Interviewer: How does a small protein hold on to a helical surface where leucines and tyrosines, which favor burial, lie among charged and polar groups that are costly to take out of water? That is the problem posed by our target, a bacterial tetratricopeptide repeat protein.

The target sequence is: MISNIHNIYLRGERAYKNNKFGEAKKHLMSVVEHDTNHYASYLLLFEILNNSQSSQLQQVVKELKRINPAIVLEYKPVPKPKKISKEVNLVTISYIKLMLLQGKIIKAKRSLNTIINHGKTKKQILEAKKILKDLN

The starting minibinder, 92 residues long, is: MSLRSRIYRSGLLGAKLLAEGKVKEAEKHFRRFERDLRRYLREKGVKLSVSEAASYFHRRTSKRKKGPLTLAQQAEVAEGLDLMFSIIAEKE

A model of the two together, with the target as the first chain:
Amino acid sequence: MISNIHNIYLRGERAYKNNKFGEAKKHLMSVVEHDTNHYASYLLLFEILNNSQSSQLQQVVKELKRINPAIVLEYKPVPKPKKISKEVNLVTISYIKLMLLQGKIIKAKRSLNTIINHGKTKKQILEAKKILKDLN
Amino acid sequence: MSLRSRIYRSGLLGAKLLAEGKVKEAEKHFRRFERDLRRYLREKGVKLSVSEAASYFHRRTSKRKKGPLTLAQQAEVAEGLDLMFSIIAEKE
Repeated sequence: MISNIHNIYLRGERAYKNNKFGEAKKHLMSVVEHDTNHYASYLLLFEILNNSQSSQLQQVVKELKRINPAIVLEYKPVPKPKKISKEVNLVTISYIKLMLLQGKIIKAKRSLNTIINHGKTKKQILEAKKILKDLN
Repeated sequence: MSLRSRIYRSGLLGAKLLAEGKVKEAEKHFRRFERDLRRYLREKGVKLSVSEAASYFHRRTSKRKKGPLTLAQQAEVAEGLDLMFSIIAEKE
């Protein structure tokens, strides 16, 4: 008898293969909520979260290593912030939120790091740190 | 390392090596898989043969894979293992 968890996984896998990563993440998170040992779900979650550089990645890595300590994972490199100090004043938190709405996660994270490293006000820096924390 | 983790590692590595055409290496890992799975079934008191339990591992793998497995293809193999363990837990 195939469990409900198996069917939820298959929905997540299908969404992943169709590049519907938000939908896939939702299903796969539901699977691991009900079965903390569901290794296949953690593998696909790793791919999704690694590509989006999500803050949830490290918990998924922890679970993968708990189930299979010998796993070898390839991380996407974190882009170094460009030295665009004269553009720091042109990049706003509102513009970064627009990038996030458009799914431009890598670009948004890069701009957040620029604000954190070169921002003019503590308020702006703190807000950028908060947003980056939620993305990681 | 737990017995379940050893079974995962052996099954995934065996499937990976088989897809790469490394049949003799894959066979070594499948033998470890079967040995550890037999012990696991005994420890759980489950009345499935190794062959019956392993068949659930294979049901999810619908087509032969050729060449190095992508992570998505590894997930397909891993889901076969997750299904196998789910069935074992149901019968425990």

Designer: The binder approaches that surface mainly with its first and fourth helices. All structures and binding effects here are computed predictions, not experimental measurements.

Interviewer: What does L71I, in the binder's helix 4, do?

Designer: It is predicted to be harmless. Leucine rests against the target's L43 and E47, while isoleucine, equally greasy but branched nearer the backbone, keeps only E47. With nothing gained, the starting sequence remains the working design.

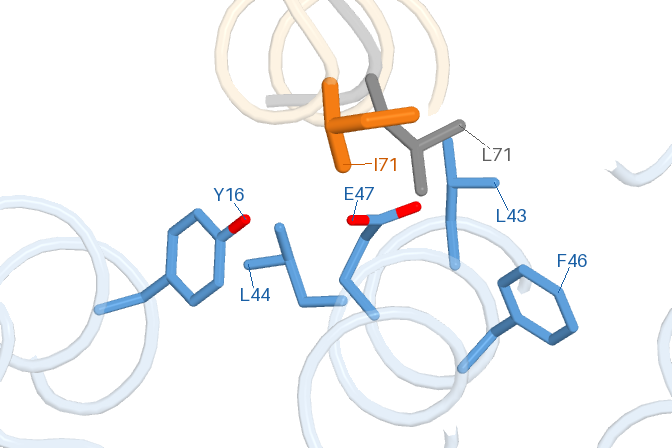
L71I beside target L43, L44, F46 and E47, with the old side chain gray, the new one orange and target residues blue. Only one of the repeated predictions is pictured each time, with dashes for its possible hydrogen bonds; the description keeps to bonds found in a majority of the models.

Interviewer: And D82E, further along that helix?

Designer: This mutant is a poorer predicted binder. Aspartate lies against the target's H38 and Y39 and hydrogen-bonds to the backbone of Y39 and A40. The mutant has no reliable modelled placement, but glutamate's extra carbon may carry the same charge past those backbone groups. D82 stays.

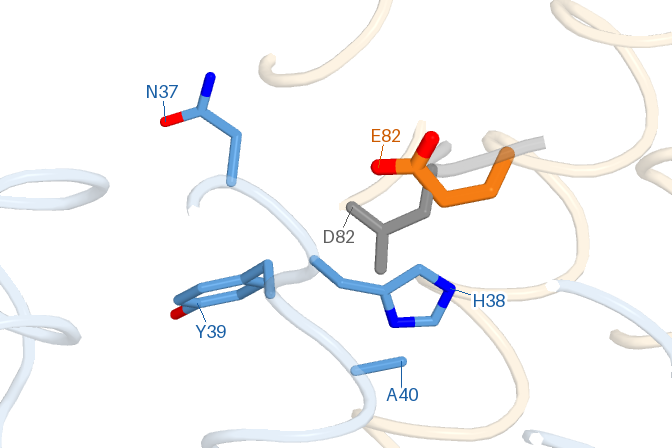
D82E with target N37, H38, Y39 and A40.

Interviewer: What about R4K, in helix 1?

Designer: The change is predicted to diminish binding. Arginine leans on N37 in a target loop, and with lysine the binder's position becomes uncertain. Positive charge alone seems insufficient here, and lysine is not kept.

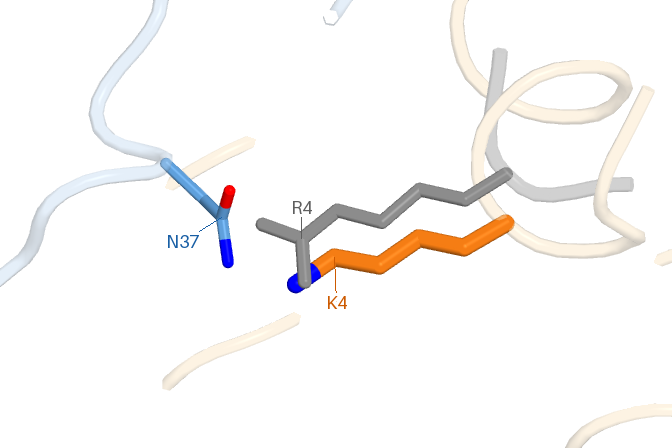
R4K next to target N37.

Interviewer: And R4A?

Designer: Alanine is predicted to be harmful too, again without a dependable docked structure. Both replacements lack arginine's broad, flat tip, which may suit the amide of target N37. The working design keeps R4.

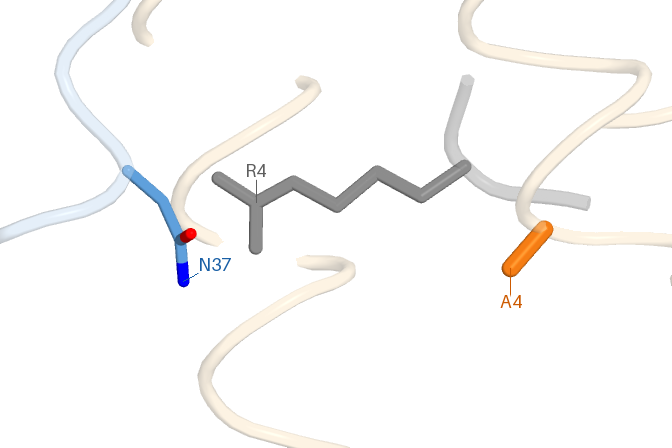
R4A near target N37, with the mutant laid onto the earlier design's pose.

Interviewer: How does E76L fare, in helix 4?

Designer: It makes a poorer predicted binder. Glutamate sits near the like charge of target E13 but forms a salt bridge with target K17. Leucine removes repulsion and attraction together, and its placement is unresolved. I infer that the bridge is worth the repulsion, and E76 stays.

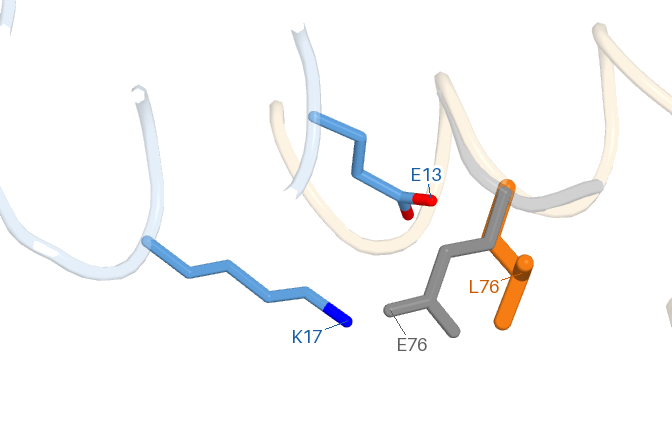
E76L with target E13 and K17.

Interviewer: What happens with R9S, in helix 1?

Designer: That is predicted to boost binding, and it enters the working design. Both arginine and serine only graze the target's loop residues N68 and A70, so the contacts don't explain the gain.

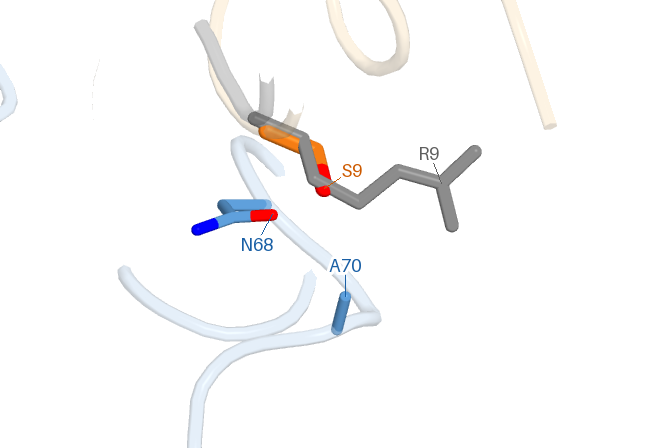
R9S beside target N68 and A70.

Interviewer: And E79F, in helix 4?

Designer: This mutant is a far better predicted binder. Glutamate hydrogen-bonds to target H6 and touches H6 and Y9. Phenylalanine gives up the bond but spreads across target H6, Y9, L10 and H38, while binder S86 picks up a hydrogen bond to H6. This ring-rich patch probably buries an aromatic side chain more comfortably than a charge. F79 is carried forward.

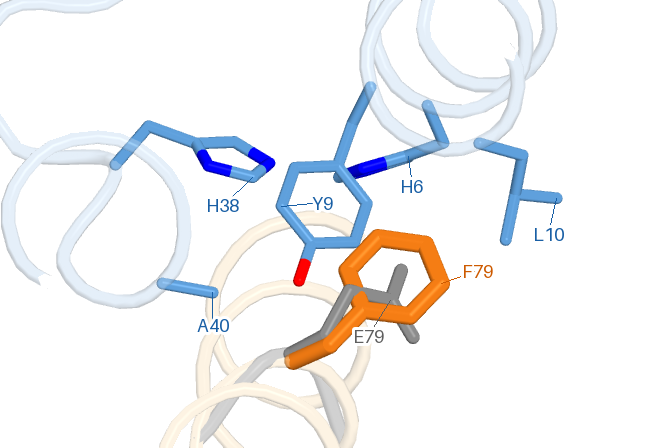
E79F among target H6, Y9, L10, H38 and A40.

Interviewer: What about F79H together with I87K, in the same helix?

Designer: The pair is predicted to be harmful and is dropped. The smaller, more polar histidine keeps target H6 and Y9 but loses L10 and H38, and binder L71 loses target F46. Neither side chain at position 87 touches the target steadily. That points toward F79H, though this mutant alone cannot separate the changes.

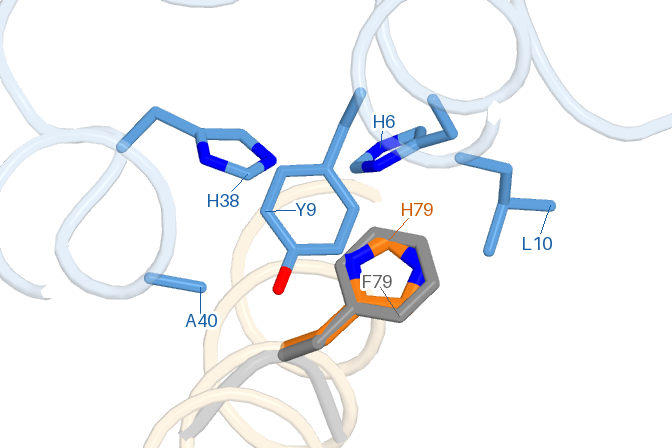
F79H with target H6, Y9, L10 and H38.

Interviewer: And Q74F with A75K, also in helix 4?

Designer: Together they are predicted to diminish binding sharply. In the working design, Q74 only brushes target L43, while A75 nestles against target L43 and L44. The mutant has no trustworthy pose. A long, charged lysine plausibly fits badly against those leucines, but the phenylalanine may contribute. Neither is kept.

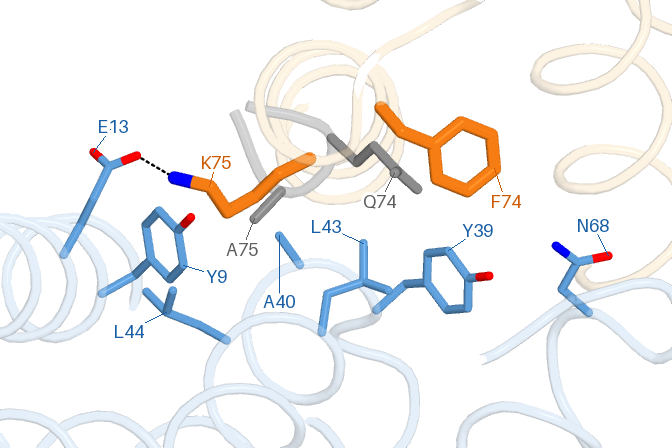
Q74F and A75K near target Y39, A40, L43 and L44.

Interviewer: How about M1I, at the binder's tip, with F79W?

Designer: The result is a poorer predicted binder, so both are left out. Isoleucine loses methionine's contact with target P69. Tryptophan hydrogen-bonds to target H6 and still covers H6, Y9 and L10, but misses H38. Binder S9 also gains a hydrogen bond to target N68. Either lost contact could be responsible.

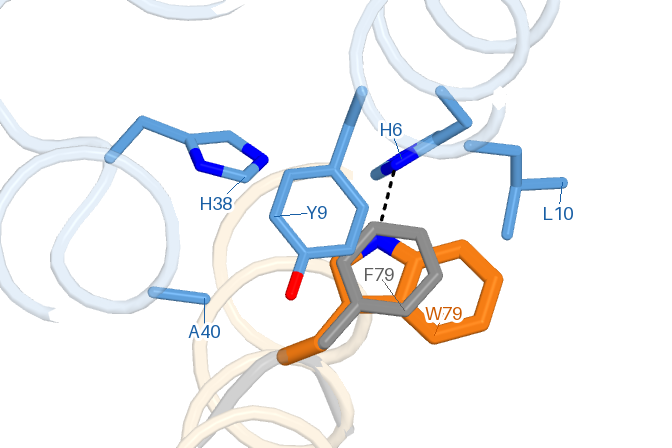
F79W among target H6, Y9, L10 and H38.

Interviewer: What does Y8W do in helix 1?

Designer: It is predicted to be very harmful. Tyrosine spans target Y39 and I67, whereas tryptophan reaches only Y39. Binder M1 and L71 lose target P69 and L43 respectively, and binder S5 loses its bond to the target's I67 backbone. Binder R60 gains a salt bridge to target E13, and binder A75 meets target A40. Such scattered effects suggest that the larger ring shifts the whole binder. Y8 stays.

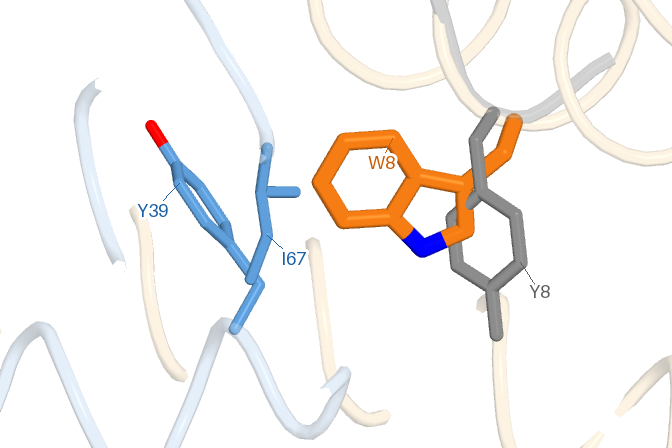
Y8W with target Y39 and I67, the old binder laid onto the new pose.

Interviewer: And D82W?

Designer: That gives a far poorer predicted binder, with no credible docking. Tryptophan cannot replace aspartate as a hydrogen-bond acceptor for the backbone of target Y39 and A40. Taken with D82E, this suggests that both short reach and chemistry matter, and aspartate remains.

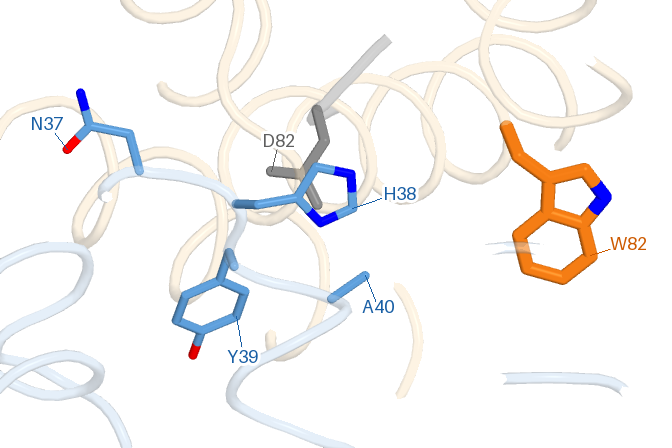
D82W near target H38, Y39 and A40, with the mutant laid onto the earlier design's pose.

Interviewer: What about A75V?

Designer: Valine is predicted to diminish binding greatly. It touches target L43 and L44 as alanine does, but binder L71 loses target L43 and F46, and binder E76 loses its bridge to target K17. New hydrogen bonds from binder S5, Y8 and S9 to target R66, N37 and N68 do not compensate. Two extra methyl groups may wedge helix 4 away, and A75 is retained.

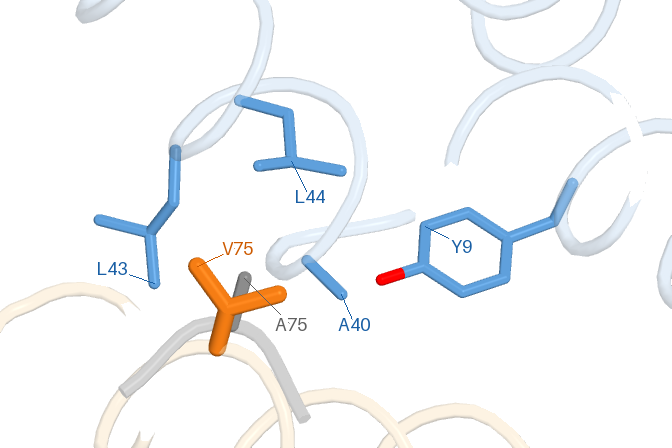
A75V with target Y9, A40, L43 and L44.

Interviewer: And I87K on its own?

Designer: It is predicted to be harmless, though it is not adopted. Neither residue makes lasting contact with the target. This strengthens the inference that histidine causes the loss when F79H and I87K come together.

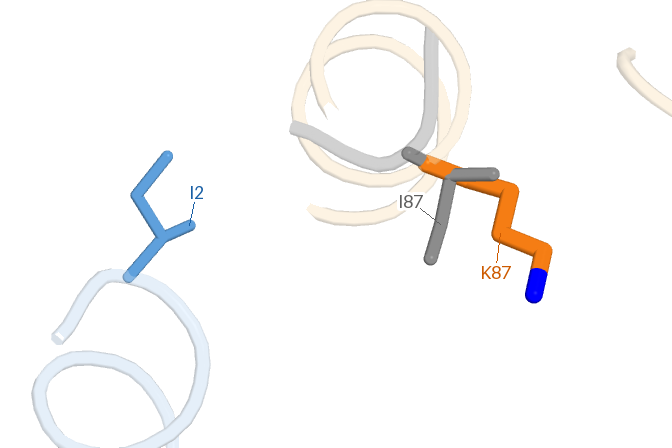
I87K shown with target I2.

Interviewer: What if S9R restores the original arginine?

Designer: The reversal is predicted to be harmful. Arginine now settles against target A70, where serine only skims N68 and A70, so added contact need not mean improvement. Serine is favored with either glutamate or phenylalanine at binder position 79, perhaps because bulk or charge is costly beside this loop. S9 stays.

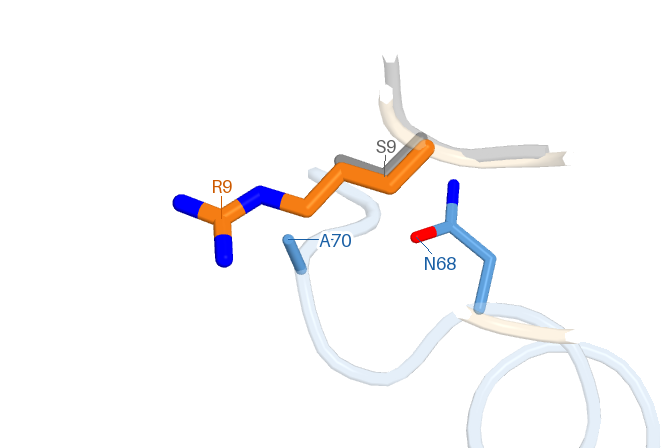
S9R beside target N68 and A70.

Interviewer: What comes of S5D in helix 1 with A78M in helix 4?

Designer: The combination is predicted to be very harmful, and neither change is kept. In the working design, S5 hydrogen-bonds to the backbone of target I67, and A78 lies against target Y39 and A40. Where the mutant sits is uncertain. Aspartate lacks serine's hydrogen-bond donor, and methionine may need more room than alanine's site offers, so either or both could be at fault.

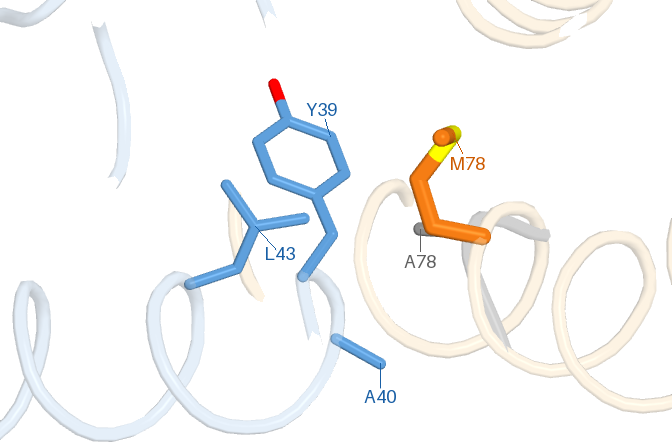
A78M near target Y39, A40 and L43.

Interviewer: How do L12M in helix 1 and V77I in helix 4 fare together?

Designer: They are predicted to be helpful, and both join the working design. Leucine rests on target Y39, while methionine only grazes Y39 and N68. Position 77 makes no consistent contact with the target either way. Elsewhere, binder S5 gains a hydrogen bond to the target's R66 backbone, and binder S9 gains one to target N68. Helix 1 may seat better, but neither change can be credited alone.

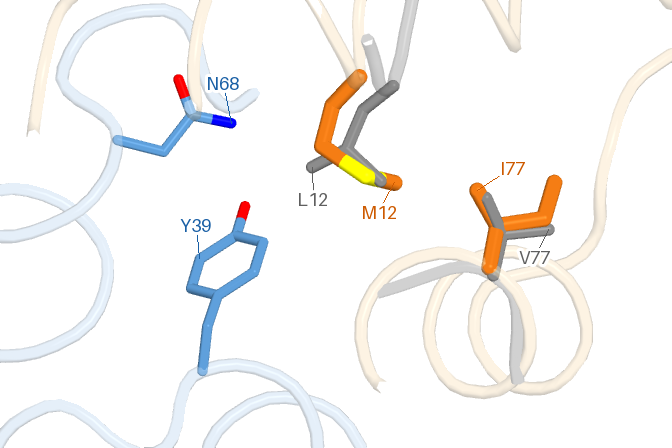
L12M and V77I with target Y39 and N68.

Interviewer: What about E90G, near the end of helix 4?

Designer: This mutant is neither a better nor a poorer predicted binder. Glycine loses glutamate's contact with target I2, which suggests that this contact contributes little. The working design keeps E90.

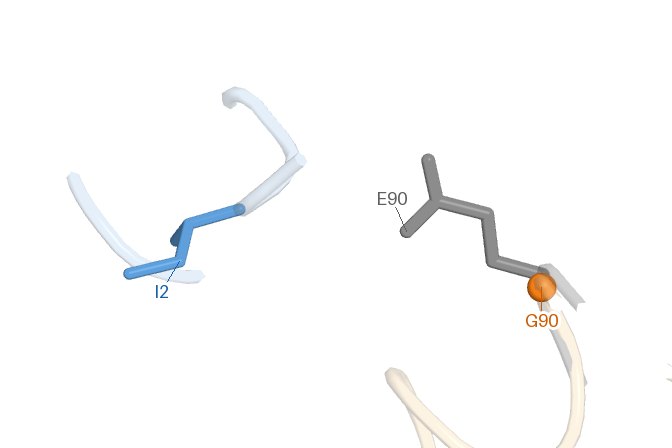
E90G beside target I2.

Interviewer: And L71I in the present working design?

Designer: Once again it is predicted to be harmless. Leucine now touches target L43, F46 and E47, and isoleucine keeps all but F46. The position seems to tolerate either shape, and leucine stays.

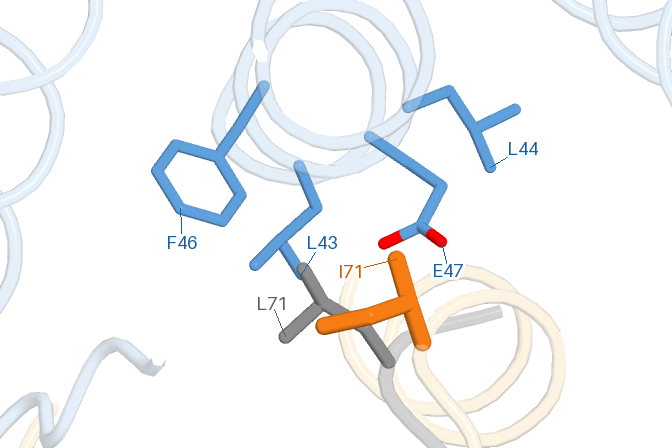
L71I with target L43, L44, F46 and E47.

Interviewer: Which design comes out best overall?

Designer: The one carrying R9S, L12M, V77I and E79F. It is a far better predicted binder than the starting design, and its interface is modelled with confidence.

Its sequence is: MSLRSRIYSSGMLGAKLLAEGKVKEAEKHFRRFERDLRRYLREKGVKLSVSEAASYFHRRTSKRKKGPLTLAQQAEIAFGLDLMFSIIAEKE

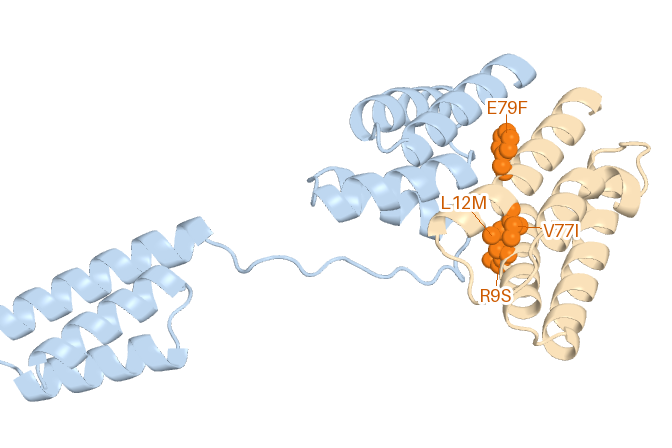
The whole final complex, with the target pale blue, the binder pale orange and the side chains that differ from the start as orange spheres.

Interviewer: So what does this target want from a binder?

Designer: On the binder's helix 4, the predictions favor phenylalanine at 79, covering target H6, Y9, L10 and H38, and a short aspartate at 82, bonding to the backbone of target Y39 and A40. They favor a small alanine at 75 against target L43 and L44, and glutamate at 76 opposite target K17. Alanine may matter at 78 as well, though that evidence comes from a double change. Position 71 accepts leucine or isoleucine, and 87 and 90 each tolerate the one replacement tried.

On helix 1, they favor arginine at 4 beside target N37, tyrosine at 8 across target Y39 and I67, and serine over arginine at 9. Binder S5 supplies hydrogen bonds to the target's backbone, and binder M12 is favored as a pair with I77 on helix 4.

They argue against extra bulk at binder positions 8, 75 and 82, against glutamate or histidine at 79, and against trading the salt bridge at 76 for a leucine. In these predictions, the target prefers a nonpolar ring on its aromatic patch and short side chains where helix 4 meets its leucines and backbone.